Designing a minibinder against a bacterial OsmC family peroxiredoxin

Target sequence: MSHISTVRYTGNLHNDLTHLQSGDTISTDAPTDNNGKGEAFSPTDLLATSLAACALTIMGMKADDLSVGLAGARAEVGKEMAANPRRVAKVTVDFYLNADLDERSRAVLEAAAHTCPVAKSLSADLVQEFVFHYE

Starting binder sequence: MTLLERFAAMSPEERKAYMNSLSEDEASEAFMAMMDEYIREIKGKSEEEQAELDEVLLDFSELYPDMLERRRAAAG

Predicted structure:
Amino acid sequence: MSHISTVRYTGNLHNDLTHLQSGDTISTDAPTDNNGKGEAFSPTDLLATSLAACALTIMGMKADDLSVGLAGARAEVGKEMAANPRRVAKVTVDFYLNADLDERSRAVLEAAAHTCPVAKSLSADLVQEFVFHYE
Amino acid sequence: MTLLERFAAMSPEERKAYMNSLSEDEASEAFMAMMDEYIREIKGKSEEEQAELDEVLLDFSELYPDMLERRRAAAG
């Protein structure tokens, strides 16, 4: 299969995105600081958020390999823009993981986050900052 | 001899120098290989053997992000 999704522009800087295999949909708006309504993720919000999602997915795979539970882990994502050209300059991901994770599991999961495919695919100039909290 | 075993045999200073000698792509590949080797090796080990491997894990789990941060700072 050569296509994974469709994107339909619906006007007013809004898009409807469809994942072809599953039928799941999401929407994007341009952000308010770029003439958008800000009623959904912006495209660069999705890019930034995908880093956290990718990292958590890889961490989940490694948690399974270690026979530890990761369900309930969450992340908070920050995005900083640059100019000339307009681009994402920095993504900060704050991970919140269970304090019951032992030292071995913490080390594997933190390392795994850095190896995720999205992290490797982003521009080298884009600063990726991962911070891990245990609660 | 696996990469994890070679890395484990290095001193802390040698481990840091090794990671810093690699290109970003090489460092990523080495780091991923060592992590996968660690996960495979830790299964079935005694408690004492696990502690030895955990020491190595902690080193490479810190060195890779540190290397990336330093290179990004140098690139400006």

All structures and binding effects described here are computer predictions, not measurements.

Design 1. The edits are Y64→S and P65→H, in the binder's fourth helix. The starting binder has no reliable placement on the target, so neither old residue has known contacts. The pair is predicted to destabilize the complex. The placement stays uncertain, leaving no contacts to explain the result, and the start remains the best design so far.

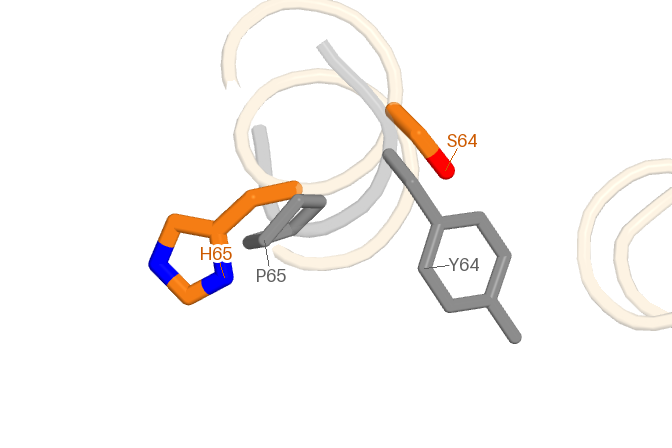
Y64→S and P65→H, with no target residue near enough to draw; close-ups show old side chains in gray, new ones in orange and target residues in blue. Dashes in these pictures mark polar contacts in a single prediction; the description keeps to bonds found in a majority of the models.

Design 2. M32→Q and Y38→P alter the binder's third helix, where the old residues likewise have no established partners. Destabilization is predicted, and both edits are dropped. Again no dependable pose emerges. Proline cannot donate a backbone hydrogen bond, so it may disturb this helix.

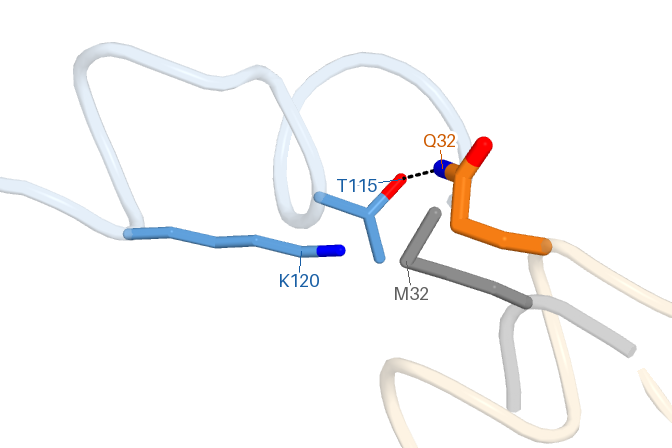
M32→Q beside target T115 and K120.

Design 3. This design combines I42→T in helix 3 with Q50→R and P65→L in helix 4, replacing residues with no defined contacts. It is predicted to stabilize the complex greatly and becomes the best design so far. A confident pose appears, with binder L65 against target A107, E110 and A111. T42 has no steady partner, and R50 lies near the like-charged target R104. Leucine plausibly suits both its own helix and the small alanines opposite, although the three edits are not tested separately.

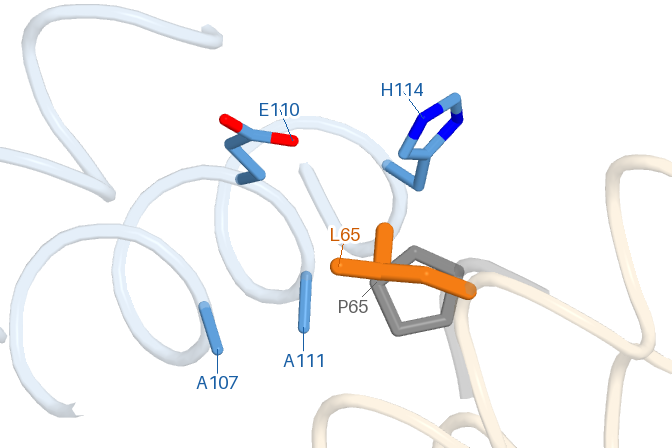
P65→L, superposed on the new pose, with target A107, E110, A111 and H114.

Design 4. The edits are S28→I, F31→Y and Y64→E. Binder S28 hydrogen-bonds to target K120, F31 rests on target V108, A111 and A112, and Y64 covers target A111 and T115. The complex is predicted to be strongly destabilized. I28 now meets target T115, Y31 keeps only A111 while hydrogen-bonding to the A107 backbone, and E64 has no steady contact. The salt bridge from binder D54 to target R104 also breaks. Adding polarity over a largely nonpolar patch is a likely cost.

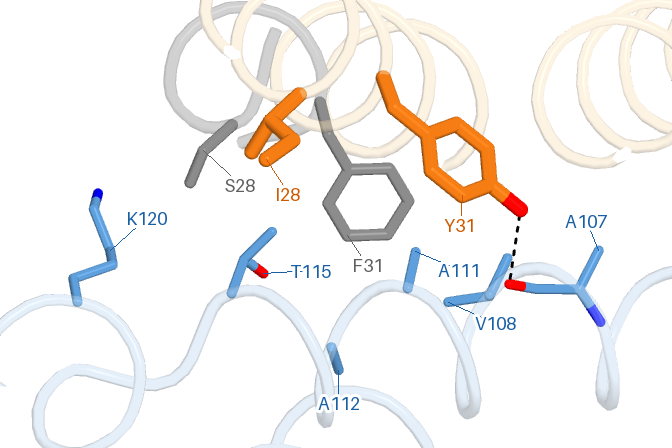
S28→I and F31→Y among target A107, V108, A111, A112, T115 and K120.

Design 5. S61→F and R72→K, both in helix 4, replace a serine lying against target A107 and an arginine hydrogen-bonded to target H114. Together they are predicted to destabilize the complex severely. F61 touches target A107 and E110, K72 loses the hydrogen bond, and the binder shifts, taking F31 off target V108 and A112. The ring may be too large where the helices approach closely, and lysine may not reproduce arginine's reach.

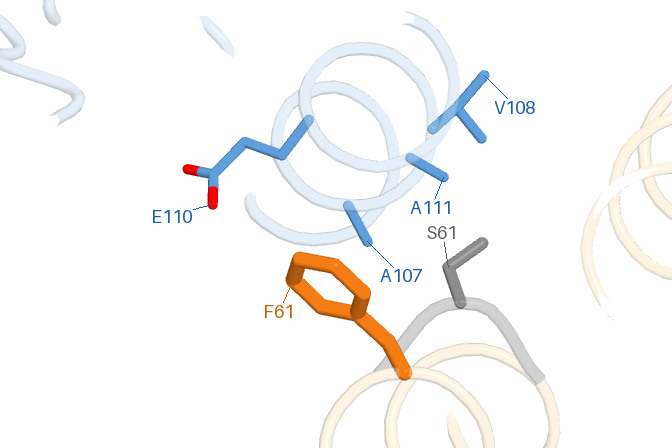
S61→F facing target A107, V108, E110 and A111.

Design 6. Next come R50→Y, L58→I and L65→F. Binder R50 is near target R104, L58 lies on target E103 and R104, and L65 on target A107, E110 and A111. The prediction is a large destabilization. No reliable pose survives. All three replacements are hydrophobic, which suggests that shape matters here as well as nonpolar character.

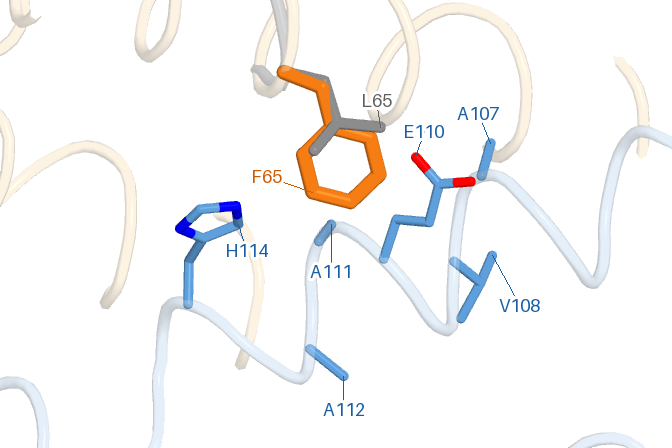
L65→F, overlaid on the earlier pose, with target A107, V108, E110, A111, A112 and H114.

Design 7. Y64→H and L65→E change the binder neighbors that together cover target A107, E110, A111 and T115. These edits are predicted to destabilize the complex markedly. Neither new residue holds a steady contact, and the pose moves. Polar side chains probably cover the alanines poorly, and E65 could also be repelled by target E110.

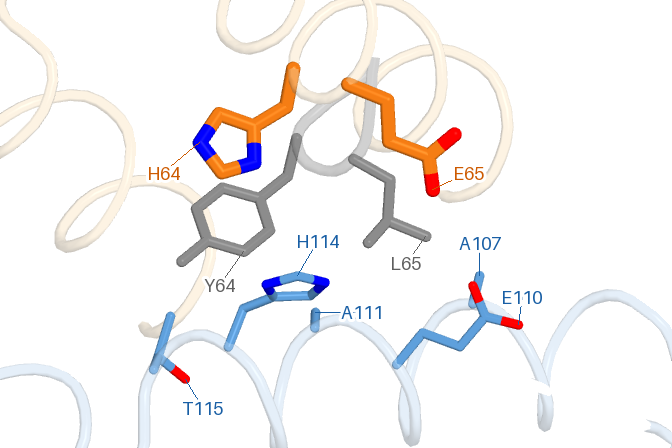
Y64→H and L65→E with target A107, E110, A111, H114 and T115.

Design 8. M35→I is paired with R50→Y. Binder M35 reaches from helix 3 to target K62 and V108, while R50 sits close to target R104. A large loss of stability is predicted. Y50 does lie against R104, but I35 trades V108 for A111, and the shifted binder loses the hydrogen bond from its Y38 to R104. A short, branched isoleucine may be unable to fit as the flexible methionine does.

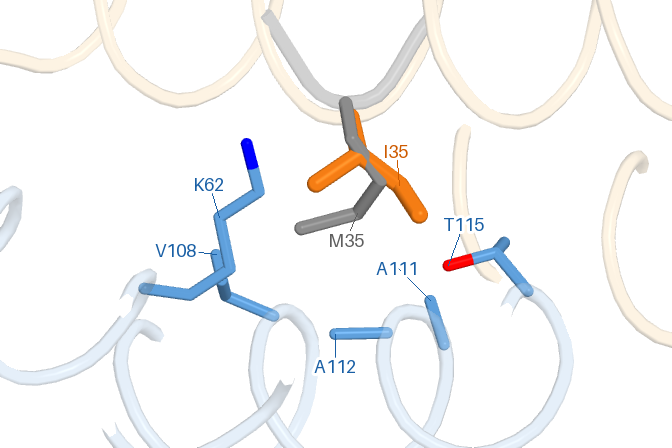
M35→I, superposed on the new pose, with target K62, V108, A111, A112 and T115.

Design 9. The edits are M35→Q, L58→Y and L65→T. The old residues contact, respectively, target K62 and V108, target E103 and R104, and the target patch around A107 and A111. This design is predicted to destabilize the complex greatly. The binder can no longer be placed with confidence, perhaps because three nonpolar contact residues gain polar groups at once.

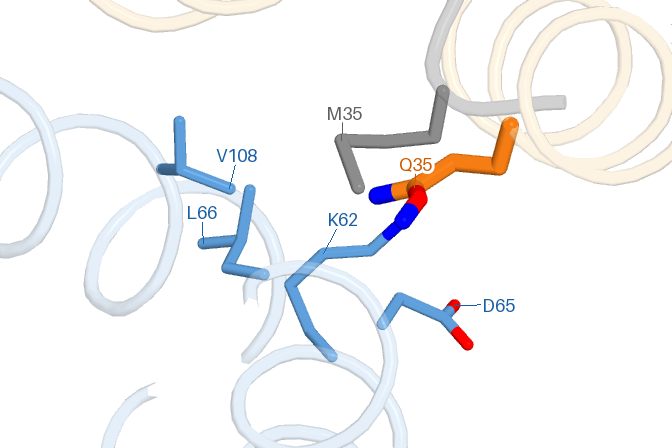
M35→Q with target K62, D65, L66 and V108.

Design 10. M32→N in helix 3 and E47→K in helix 4 replace residues with no steady hold on the target. The pair is predicted to stabilize the complex, and both edits join the best design so far. N32 only grazes target K62 and T115, and K47 makes no lasting contact. Asparagine may suit this polar rim, but such faint contacts do not explain the gain.

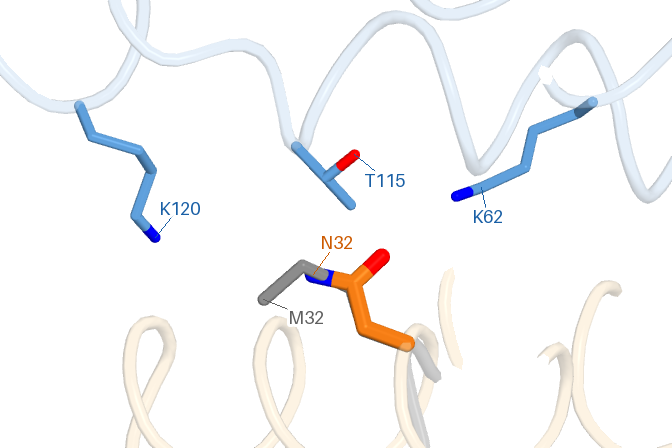
M32→N near target K62, T115 and K120.

Design 11. R50→M and Y64→M replace the binder arginine near target R104 and the tyrosine on target A111 and T115. The complex is predicted to be destabilized. M50 has no steady contact, and M64 only brushes the tyrosine's former partners. Any relief of charge repulsion seems to be outweighed by losing the broad aromatic ring.

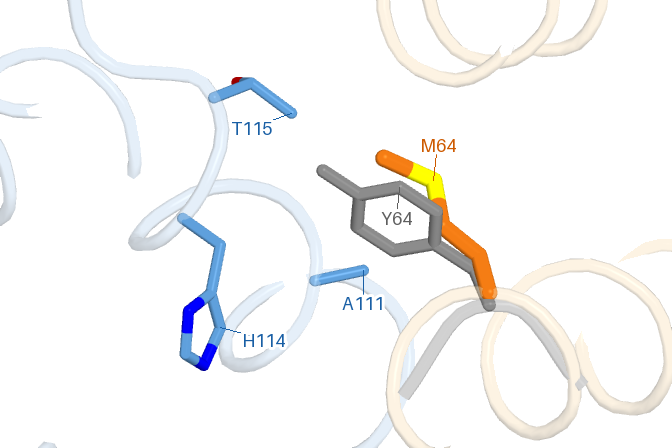
Y64→M with target A111, H114 and T115.

Design 12. F31→Y returns, now with D54→L. Binder F31 covers target V108, A111, A112 and T115, and D54 forms a salt bridge with target R104. The predicted destabilization is large. The pose becomes unreliable. Leucine cannot pair with arginine's charge, and, as in design 4, tyrosine's hydroxyl may be unwelcome on this nonpolar surface.

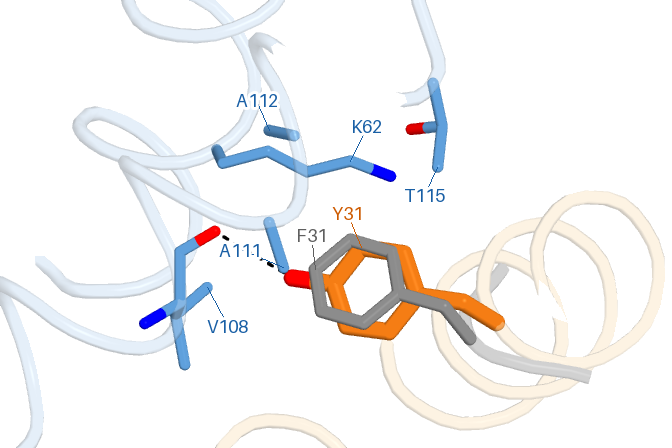
F31→Y with target K62, V108, A111, A112 and T115.

Design 13. Y38→L and L57→E act on a tyrosine that hydrogen-bonds to target R104 and a leucine that rests on target V108. They are predicted to destabilize the complex sharply. L38 loses steady contact, while E57 still touches V108 and adds a salt bridge to R104. That bridge apparently cannot repay the lost hydrogen bond and the cost of placing a charge beside valine.

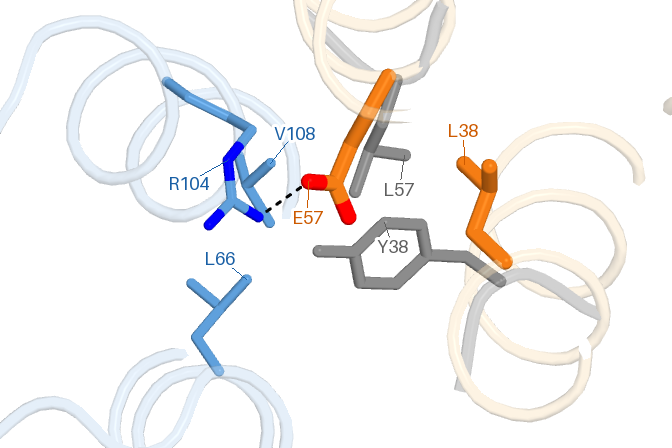
Y38→L and L57→E with target L66, R104 and V108.

Design 14. The edits are S28→T and Y38→W. Binder S28 lightly touches target T115 and K120, and Y38 holds its hydrogen bond to target R104. Here the complex is predicted to be destabilized. T28 contacts both partners more fully and hydrogen-bonds to K120, but W38 lies against target L66 instead of bonding to R104, and binder F31 leaves target V108. Together with design 13, this suggests that the tyrosine hydroxyl is useful.

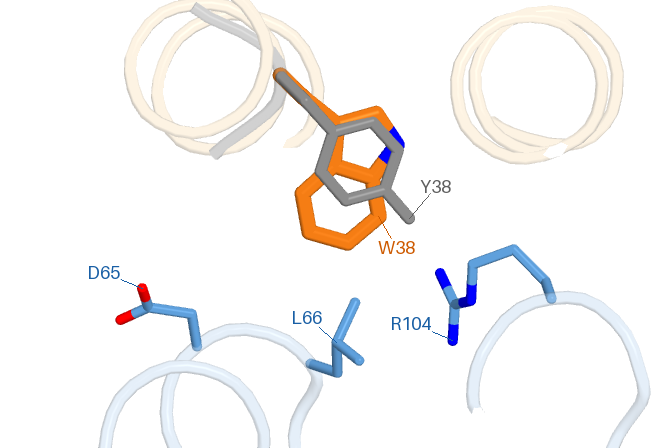
Y38→W with target D65, L66 and R104.

Design 15. I39→V shortens a helix 3 residue lying against target D65, and G76→Q changes the binder's C-terminal residue, which has no steady contact. Stabilization of the complex is predicted, making this the best design so far. V39 keeps its contact, and Q76 just reaches target V127. Binder N32 now hydrogen-bonds to target K62, and M35 extends onto target D65 and L66. The smaller valine may let helix 3 settle closer, though either edit could be responsible.

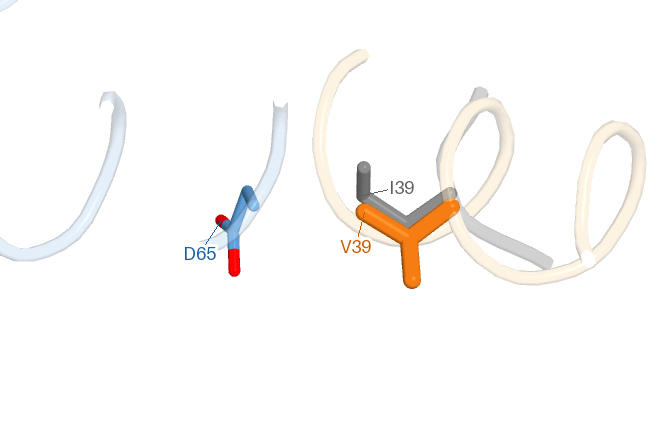
I39→V beside target D65.

Design 16. M35→R, D54→Q and Y64→S are made together. Binder M35 spans target K62, D65, L66 and V108, D54 pairs with target R104, and Y64 covers target A111 and T115. The set is predicted to destabilize the complex greatly. No confident placement remains. Losing a salt bridge and an aromatic contact, while putting a positive charge near target K62, could all contribute.

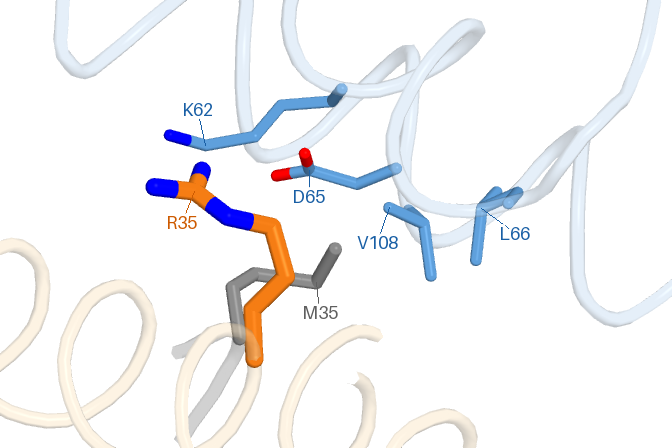
M35→R, overlaid on the earlier pose, with target K62, D65, L66 and V108.

Design 17. The edits are S61→Q, E62→N and L65→I. Binder S61 sits against target A107 and V108, E62 is near the like-charged target E103, and L65 covers target A107, E110 and A111. A steep fall in stability is predicted. The pose is again uncertain, despite the removal of a possible repulsion. Glutamine may crowd position 61, and isoleucine branches closer to the backbone than leucine, which may spoil the fit.

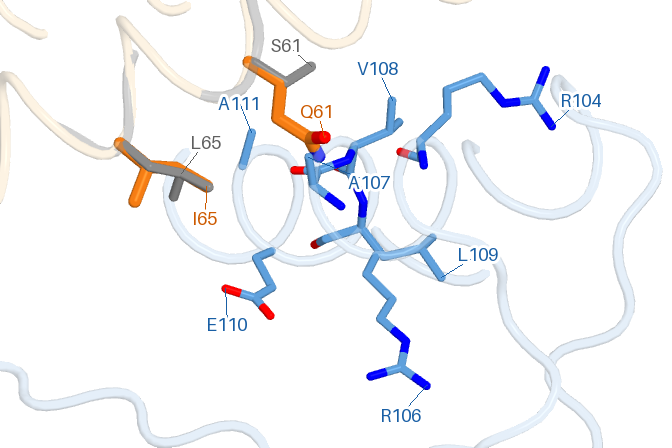
S61→Q and L65→I, overlaid on the earlier pose, with target R104, R106, A107, V108, L109, E110 and A111.

Design 18. This design combines F31→M, L65→I and L68→M. Binder F31 touches target K62, V108, A111, A112 and T115, L65 covers target A107, E110 and A111, and L68 rests on target H114. The complex is predicted to be strongly destabilized. M31 retains only A111 and T115, I65 exchanges A107 for H114, and M68 only skims H114. Binder N32 also loses its hydrogen bond to target K62. These conservative swaps seem to preserve the chemistry without the matching shape.

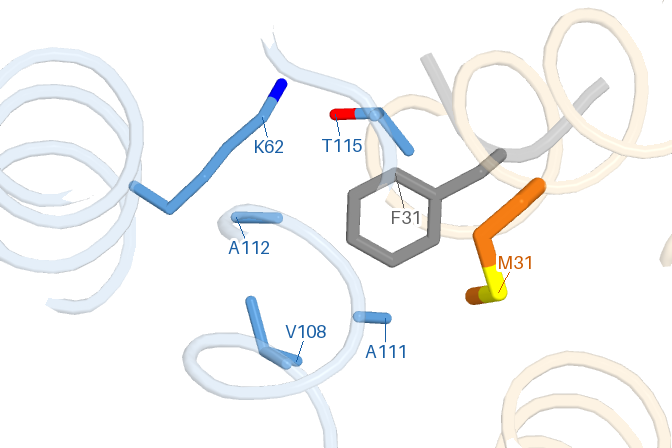
F31→M with target K62, V108, A111, A112 and T115.

The overall best is design 15, which carries M32→N, I39→V, I42→T, E47→K, Q50→R, P65→L and G76→Q. It has a confidently modelled interface and is predicted to form a far more stable complex than the start.

Final binder sequence: MTLLERFAAMSPEERKAYMNSLSEDEASEAFNAMMDEYVRETKGKSKEERAELDEVLLDFSELYLDMLERRRAAAQ

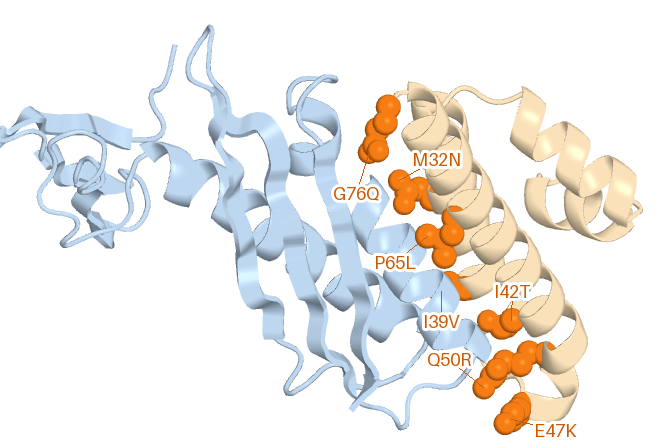
The whole final complex, with the target in pale blue, the binder in pale orange and side chains that differ from the start as orange spheres.

What does this target want? The predictions favor binder helices 3 and 4 laid over the target's A107, V108, A111, A112 and T115. The central contacts call for well-shaped, largely nonpolar side chains: phenylalanine at binder position 31, flexible methionine at 35, tyrosine at 64, and leucine at 57, 58, 65 and 68. A small residue appears to suit position 61.

Around this core, the predictions favor polar partners. Binder D54 and Y38 engage target R104, N32 bonds to target K62, R72 to target H114, and D25 pairs with target K120. Because every design changes several residues, these individual preferences are inferences.

The predictions argue against charges on the nonpolar patch, bulk at binder position 61, and even close substitutes for F31 or L65. They also discourage trading core packing for a new charge pair: a salt bridge from binder D36 to target K62 appears in designs 4, 5, 7, 8 and 18, all of them predicted to be much less stable.